A binder for this site has a mixed surface to satisfy. The target, cytidylate kinase from an archaeon, presents mostly helices here, with oily side chains set among lysines, glutamates, glutamines and nearby aspartates. Oily contacts need a close fit, while charged and polar groups need suitable partners. The structures and the verdicts on binding below are all computed, and no experiment stands behind them.

Target sequence: MRITISGLPGSGTTSLTYHLAEMHRLDVISAGEVFRQMARERGLTLAEFGSFCEEDPSVDKLIDERQREIALSNTHIIAEGRLSGWMIQEADLKIWLKASLECRVRRIFDRDQFSDLTAAMQATKEREACEALRYQQYYDIDIGSLSPYHLVLDTEMWTVEQLAIIVSSAIQTLQKSE

Starting binder: QKLSKEEQELLKEARKEARKLYKKAFKQFKKALRKGGGKLSPEEIDELYQQYYEEQKKAMRAVRAKYGGVYAEYYYAQ

In silico complex, binder last:
Amino acid sequence: MRITISGLPGSGTTSLTYHLAEMHRLDVISAGEVFRQMARERGLTLAEFGSFCEEDPSVDKLIDERQREIALSNTHIIAEGRLSGWMIQEADLKIWLKASLECRVRRIFDRDQFSDLTAAMQATKEREACEALRYQQYYDIDIGSLSPYHLVLDTEMWTVEQLAIIVSSAIQTLQKSE
Amino acid sequence: QKLSKEEQELLKEARKEARKLYKKAFKQFKKALRKGGGKLSPEEIDELYQQYYEEQKKAMRAVRAKYGGVYAEYYYAQ
């Protein structure tokens, strides 16, 4: 069972990913983990590699390709990442997590220790605009399109435990239809 | 995935034009955020983003209309 979990910044993808991985004994590969792995391979600190990636946007393609390779080498895995549902076409279940802008900004505000909510909002939308540009330029992907996803789940209404139950039901249903 | 040399050149040209239009929309968005001086409401910021997103989609549609067959083949091959 290959699963992808994606969402905009602050949508709760990490929490659900780890909960499902523990519950179903799935391995996890995230875009962040691939980033750290590639930094180590090049002998760079995370800060040095991050600076390199900002100067060469094509490195994002390498990160996404590496994540895809790792995901395809394993039949019991969750791939977490903004583009994972687009890039891993062979995934059995593709999930998009949504939350209101206000909810996502509040989560980012708390996580990244911003001085005020307006600063967090502006930084969040600026990041999203930059990412939307890069995805369109490099992959011709409209990140606002939900077309690749099999489930769209609200992380404001449901707890992570409730979401895990819902996803587990989908997994069981897919396994029964085999 | 095996495009002819002519098709590869048209696709490269289409991508170049698309990138120019996308970057223009992004620069307008960033300029509008800076002009607000960090004092825009959440609703105002979201409205600016929606304008940017629609400009990005318009740019994609314009490039598809101009380069049609080549760009459509690339898009559907993804």
């Amino acid at each position: 069972m290959r699963i992808t979990i994606s969402g905009l910044p602050g949508s709760g993808t990490t929490s659900l990913t780890y909960h499902l991985a523990e519950m179903h004994r799935l391995d996890v590969i995230s875009a962040g983990e691939v980033f750290r792995q590639m930094a180590r391979e090049r002998g760079l600190t995370l800060a040095e590699f991050g600076s390199f990636c900002e100067e060469d946007p094509s490195v994002d393609k390498l990160i996404d390709e590496r994540q895809r390779e790792i995901a395809l080498s394993n039949t019991h895995i969750i791939a977490e990442g903004r583009l994972s549902g687009w890039m891993i076409q062979e995934a059995d279940l593709k999930i998009w997590l949504k939350a209101s802008l206000e909810c996502r900004v509040r989560r980012i505000f708390d996580r990244d220790q911003f001085s005020d909510l307006t600063a967090a909002m502006q930084a969040t939308k600026e990041r999203e605009a930059c990412e939307a540009l890069r995805y369109q330029q490099y992959y011709d992907i409209d990140i606002g399109s939900l077309s690749p996803y099999h489930l769209v789940l609200d992380t404001e209404m449901w707890t992570v435990e409730q979401l895990a139950i819902i996803v587990s039901s989908a997994i069981q249903t897919l396994q029964k239809s085999e | 995935q095996k495009l002819s040399k002519e098709e590869q050149e048209l696709l490269k040209e289409a991508r170049k034009e698309a990138r120019k239009l996308y970057k223009k929309a992004f620069k307008q968005f960033k300029k509008a955020l800076r002009k607000g001086g960090g004092k825009l409401s959440p609703e105002e910021i979201d409205e600016l983003y929606q304008q940017y997103y629609e400009e990005q989609k318009k740019a994609m549609r314009a490039v598809r209309a101009k380069y049609g067959g080549v760009y459509a083949e690339y898009y559907y091959a993804q």

The binder has 78 residues in three helices, and the first two supply most of the contacts. Each candidate is compared with the current lead, which at first is the starting binder. All mutations are in the binder.

I'm planning to introduce Lys23→Arg/Phe26→Lys/Leu33→Phe on helix 1 and Tyr52→Met on helix 2. What happens to binding?

Result: Predicted binding decreases by a large margin, and the current lead stays. Phe26 had sat against the target's Ala129, Cys130 and Leu133, and Tyr52 had hydrogen-bonded to the backbone of Ala129. The variant's modelled placement is too uncertain to read new contacts. A charged lysine probably suits that oily patch poorly, but four changes came together and none can be blamed alone.

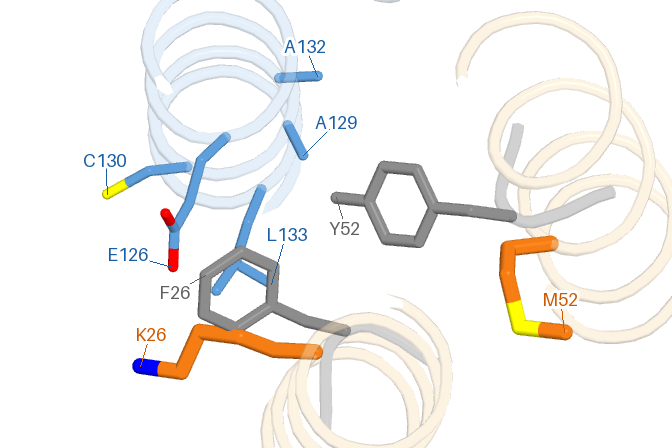
Phe26→Lys and Tyr52→Met, laid onto the earlier pose, with old side chains gray, new ones orange and target residues Glu126, Ala129, Cys130, Ala132 and Leu133 blue. Dashes in these pictures mark polar contacts in a single prediction; the description keeps to bonds found in a majority of the models.

Could you give me your best estimate of whether Arg19→Lys/Phe26→Tyr on helix 1, Gly38→Lys in the loop and Tyr52→Phe on helix 2 strengthen, weaken or preserve binding to the target?

Result: They weaken it greatly, by this computed estimate, so the lead is unchanged. Arg19 had rested on the target's Gln137, while Gly38 made only marginal contact with Thr118 and Gln122. Tyrosine at 26 brings a polar hydroxyl to an oily patch, and phenylalanine at 52 cannot make the old hydrogen bond. Either may contribute, but the set doesn't separate them, and the new interface is unresolved.

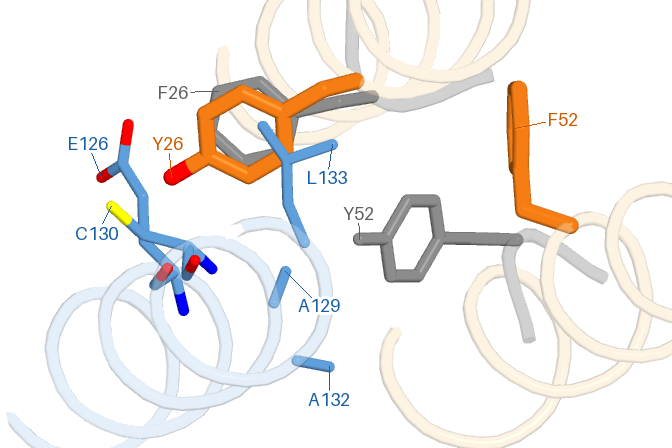
Phe26→Tyr and Tyr52→Phe, laid onto the earlier pose, beside target residues Glu126, Ala129, Cys130, Ala132 and Leu133.

Describe how the Tyr22→Trp/Phe29→Ala/Tyr53→Ala/Gln56→Ala variant, changed on helices 1 and 2, binds the target compared with the current lead.

Result: It is predicted to bind far more weakly, and is set aside. Tyr22 had covered the target's Leu133, Gln136 and Gln137; Phe29 had covered Lys125 and Ala129. Tyr53 had hydrogen-bonded to Asp142, and Gln56 to the backbone of Ala132. Three alanines remove much of that surface and polarity, a likely reason for the loss, though the contribution of each change is unknown.

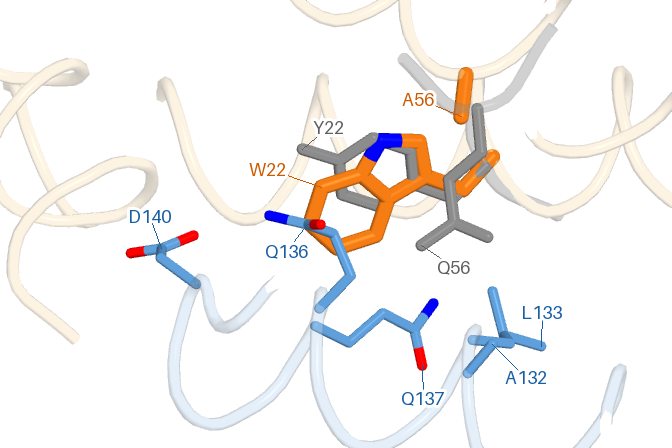
Tyr22→Trp and Gln56→Ala, laid onto the earlier pose, near target residues Ala132, Leu133, Gln136, Gln137 and Asp140.

Does Leu33→Met on helix 1 with Gln56→Glu on helix 2 impair binding of this binder to the target?

Result: Yes, predicted binding is badly impaired, and the current lead remains. Leu33 had lain against the target's Gln122 and Glu126, and Gln56 against Gln136 while bonding to the backbone of Ala132. Glutamate is close to glutamine in size but adds a negative charge, which may be unwelcome here. No dependable contacts replace the old ones, and the pair leaves the two effects entangled.

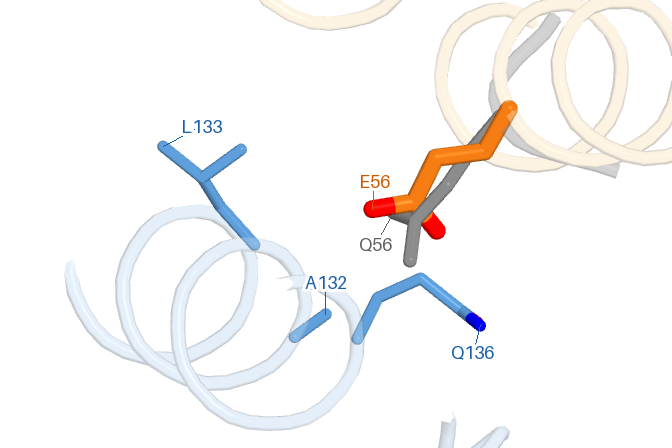
Gln56→Glu, laid onto the earlier pose, with target residues Ala132, Leu133 and Gln136.

I'm planning to introduce Phe29→Val on helix 1, Tyr53→Leu on helix 2, Tyr74→His on helix 3 and Gln78→Leu at the tail. What happens to binding?

Result: It decreases sharply, according to the prediction, and the lead holds. Tyr74 had no steady contact and Gln78 only grazed the target's Gln89, so the more telling changes are probably at 29 and 53. Valine offers less surface than phenylalanine to Lys125 and Ala129, and leucine cannot hydrogen-bond to Asp142 through its side chain. The modelled pose is too unsure to say more.

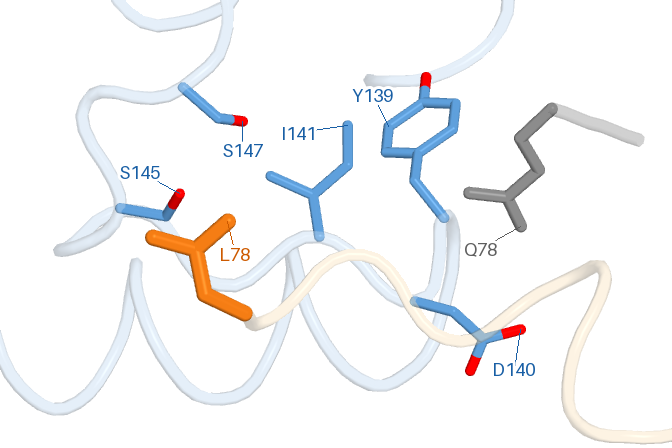
Gln78→Leu, laid onto the earlier pose, near target residues Tyr139, Asp140, Ile141, Ser145 and Ser147.

Could you give me your best estimate of whether Arg19→Gln/Lys30→Met on helix 1 and Ile45→Leu/Gln56→Ser on helix 2 strengthen, weaken or preserve binding to the target?

Result: They weaken it by a wide margin, by this modelled estimate, and are not kept. Lys30 had formed a salt bridge with the target's Glu126, which uncharged methionine cannot do. That is a plausible cost, but Ile45, beside Met121, Gln122 and Lys125, changes at the same time, as do Arg19 and Gln56. No settled interface emerges to apportion the loss.

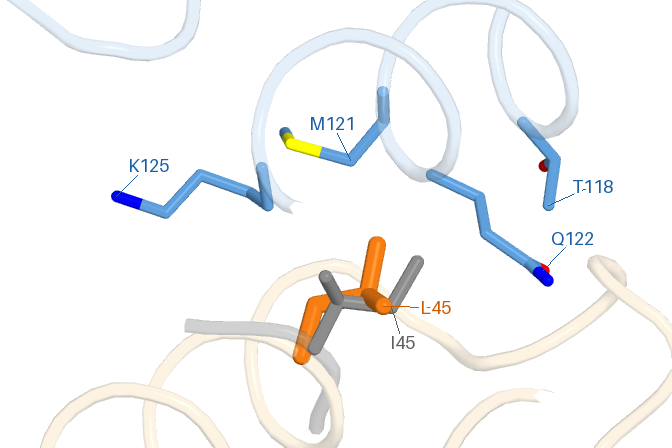
Ile45→Leu, laid onto the earlier pose, with target residues Thr118, Met121, Gln122 and Lys125.

Describe how the Gln56→Asn/Tyr75→Lys variant, changed on helices 2 and 3, binds the target compared with the current lead.

Result: It is expected to bind more weakly, a plain loss, so the lead stands. Asparagine keeps the amide of Gln56 but is shorter, so it may not reach the backbone of the target's Ala132 as well. Tyr75 had only marginal contact with Asp140. A lysine there could in principle attract that aspartate, yet no reliable pose shows it doing so.

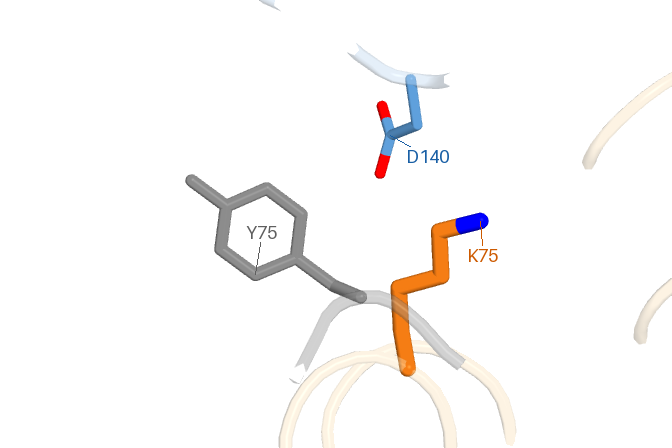
Tyr75→Lys, with target residue Asp140.

Does Leu33→Ile on helix 1 with Met60→Val on helix 2 impair binding of this binder to the target?

Result: No, it improves predicted binding by a large margin, and this variant becomes the current lead. Ile33 still lies on the target's Gln122 and Glu126, and Val60 still lies on Gln136. Tyr75 gains contact with Tyr139. Both replacements are oily and branched close to the backbone, but the contacts barely differ and don't explain so large a gain.

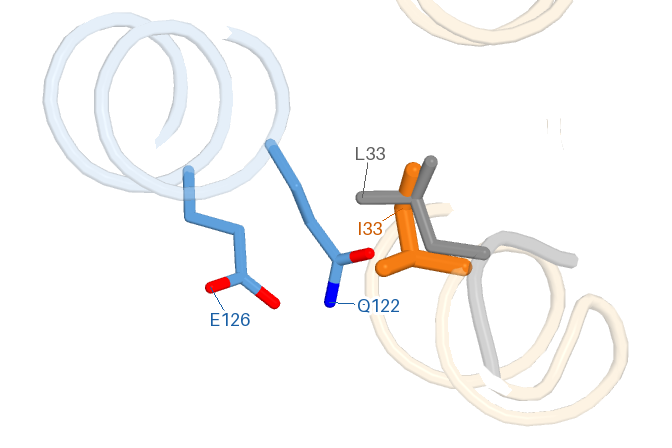
Leu33→Ile, with target residues Gln122 and Glu126.

I'm planning to introduce Tyr22→Leu/Lys23→His on helix 1. What happens to binding?

Result: Predicted binding increases, and the pair is carried forward. Leu22 keeps the contacts Tyr22 had with the target's Gln136 and Gln137. Lys23 had hardly met Leu133; His23 now rests on it and hydrogen-bonds to Gln137. That extra contact may help, although Tyr75 loses Tyr139 and the two mutations are not tested apart.

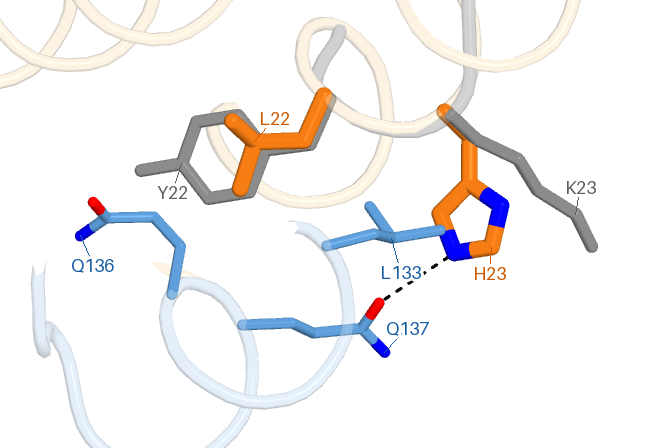
Tyr22→Leu and Lys23→His, beside target residues Leu133, Gln136 and Gln137.

Could you give me your best estimate of whether Asp46→Pro/Val60→Ile on helix 2 strengthens, weakens or preserves binding to the target?

Result: It weakens it severely, by this computed estimate, and the lead is retained. Asp46 had paired its charge with the target's Lys125 and touched Leu101 and Met121; Val60 had met Gln136. Proline removes the charge and tends to disrupt a helix, so it is the likelier culprit, but Ile60 is not cleared. The interface can no longer be placed with confidence.

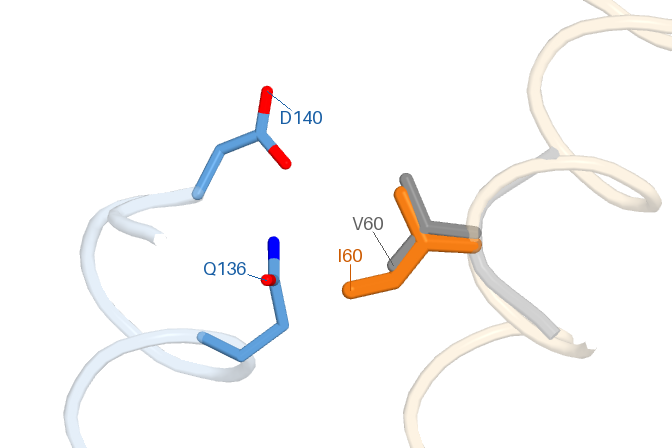
Val60→Ile, laid onto the earlier pose, with target residues Gln136 and Asp140.

Describe how the Ala18→Gln/Gly38→Ser/Pro42→Phe/Ile45→Val variant, changed on helix 1, in the loop and on helix 2, binds the target compared with the current lead.

Result: It is predicted to bind more tightly, and becomes the new lead. Pro42 had made slight contact with the target's Thr118 and Met121; Phe42 reaches Leu101, Glu102, Val105, Leu117 and Met121. Gln18 hydrogen-bonds to Gln137, Ser38 meets Thr118, and Val45 touches Leu101, Met121 and Lys125. Phe42's larger oily surface is a reasonable explanation, but the credit belongs to the set. His23 loses its hydrogen bond to Gln137.

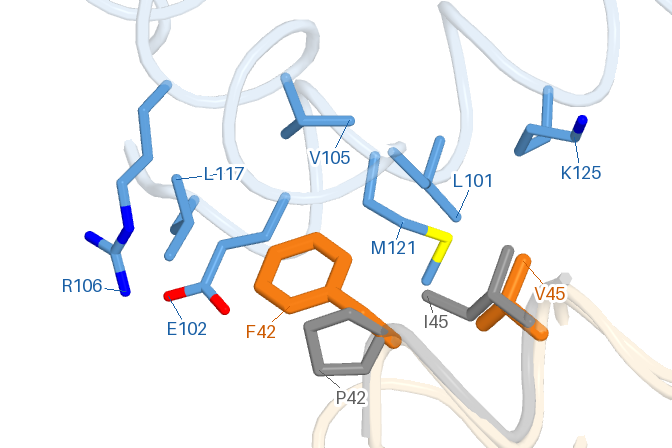
Pro42→Phe and Ile45→Val, with the old binder laid onto the new pose, near target residues Leu101, Glu102, Val105, Arg106, Leu117, Met121 and Lys125.

Does Leu22→Val/Ile33→Glu/Arg34→Pro on helix 1 with Tyr52→Pro on helix 2 impair binding of this binder to the target?

Result: Yes, predicted binding is heavily impaired, and the lead is kept. Ile33 had covered the target's Met121 and Gln122, and Arg34 had formed a salt bridge with Glu126. The variant puts a charge in place of an oily side chain, removes Arg34's charge and adds two helix-disrupting prolines. Any of these could matter; with no trustworthy pose, they can't be ranked.

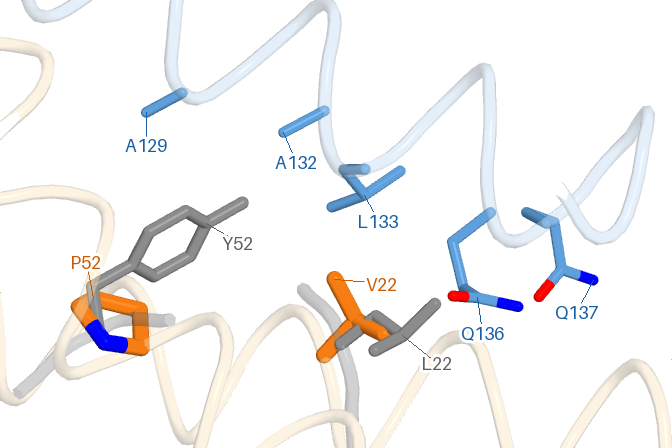
Leu22→Val and Tyr52→Pro, laid onto the earlier pose, with target residues Ala129, Ala132, Leu133, Gln136 and Gln137.

I'm planning to introduce Tyr52→Phe/Ala59→Ile on helix 2. What happens to binding?

Result: It stays about put in the prediction, so the lead is not replaced. Phe52 gives up the hydrogen bond to the backbone of the target's Ala129 but still rests on that residue. Residue 59 has no steady contact before or after. The retained aromatic contact may be enough here, while Arg19 gains Gln137 and Leu22 loses Gln136 and Gln137.

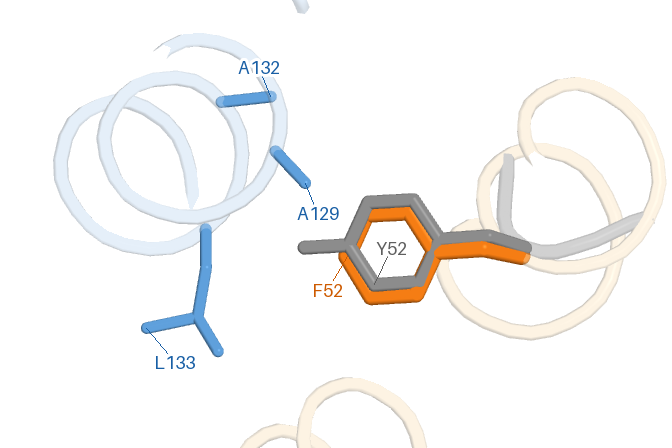
Tyr52→Phe, with target residues Ala129, Ala132 and Leu133.

Could you give me your best estimate of whether Arg19→Lys on helix 1 with Lys57→Arg on helix 2 strengthens, weakens or preserves binding to the target?

Result: It roughly preserves it, by this modelled estimate, and the lead stays. Lys19 hydrogen-bonds to the target's Tyr138, and its backbone bonds to Gln137. Arg57 pairs with Asp142 and hydrogen-bonds to Gln136, where Lys57 had little contact. Both swaps keep a positive charge, which may be why they are tolerated. Gln56 loses Gln136, though the contacts don't show why the additions bring no net gain.

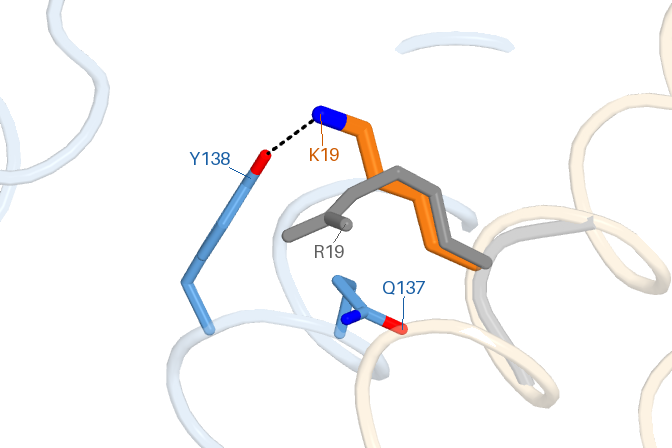
Arg19→Lys, with target residues Gln137 and Tyr138.

Describe how the His23→Asp/Tyr52→Phe variant, changed on helices 1 and 2, binds the target compared with the current lead.

Result: It is predicted to bind about as the lead does, and is not carried forward. Asp23 has a looser hold on the target's Leu133 than His23 had, and Phe52 again keeps Ala129 without the hydrogen bond. Arg19 now covers Leu133 and Gln137, which may offset the losses.

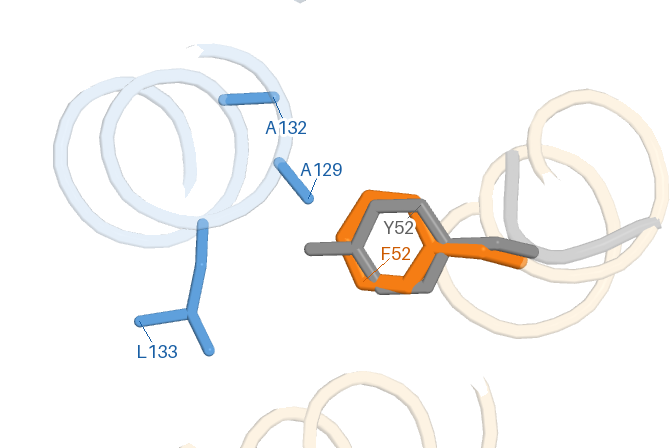
Tyr52→Phe, with target residues Ala129, Ala132 and Leu133.

Does Phe42→Pro/Tyr52→Trp on helix 2 impair binding of this binder to the target?

Result: Yes, binding is impaired in the prediction, a plain loss, and the lead remains. Pro42 keeps only Met121 of the five target residues Phe42 had touched. Trp52 gains Ala132 beside Ala129 but loses the backbone hydrogen bond. The lost oily contact at 42 is a likely factor, though Trp52 may share the blame.

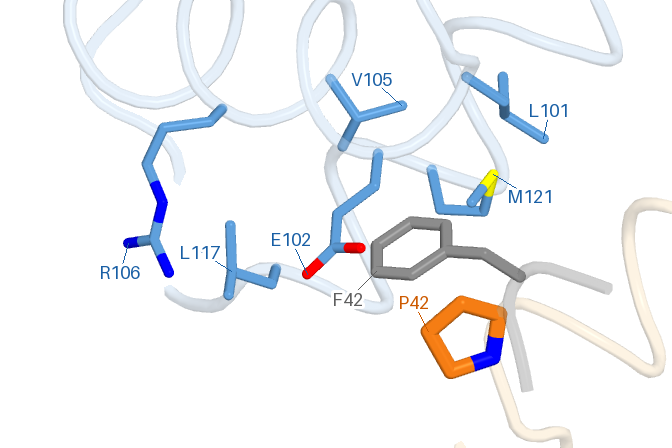
Phe42→Pro, with target residues Leu101, Glu102, Val105, Arg106, Leu117 and Met121.

The best design overall is therefore the lead set by Ala18→Gln/Gly38→Ser/Pro42→Phe/Ile45→Val, which also carries Leu33→Ile/Met60→Val and Tyr22→Leu/Lys23→His. Its predicted binding is far better than the starting binder's.

Final binder: QKLSKEEQELLKEARKEQRKLLHKAFKQFKKAIRKGGSKLSFEEVDELYQQYYEEQKKAVRAVRAKYGGVYAEYYYAQ

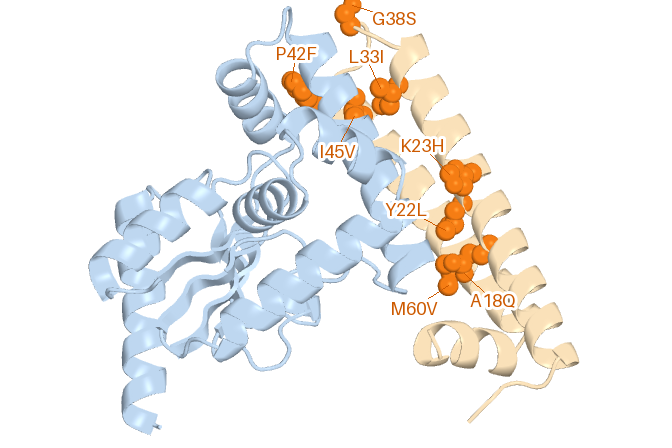
The whole final complex, with the target pale blue, the binder pale orange and the side chains that differ from the start shown as orange spheres.

What does this target want from a binder? The predictions favor an oily stripe along helices 1 and 2. Phe26 covers the target's Ala129, Cys130 and Leu133, and Phe29 covers Lys125 and Ala129; every replacement tried at either position falls in a losing set. Leucine at 22, isoleucine at 33, and valine at 45 and 60 belong to the best design. Phenylalanine at 42 is favored over proline in both directions of exchange, though always alongside other changes. At 52 an aromatic ring on Ala129 seems to matter more than the hydroxyl, since phenylalanine twice holds binding level in the later lead.

Polar partners belong around that stripe: a positive charge at 30 and 34 near the target's Glu126, tyrosine at 53 for Asp142, and glutamine at 56, where alanine, glutamate, serine and asparagine all appear in losing sets. Position 19 tolerates lysine for arginine, at least alongside Lys57→Arg. The predictions advise against charge at 26 or 33, and against proline within the helices at 34, 46 or 52. These cautions come from combined mutations, so they are leads to test one at a time, not settled rules.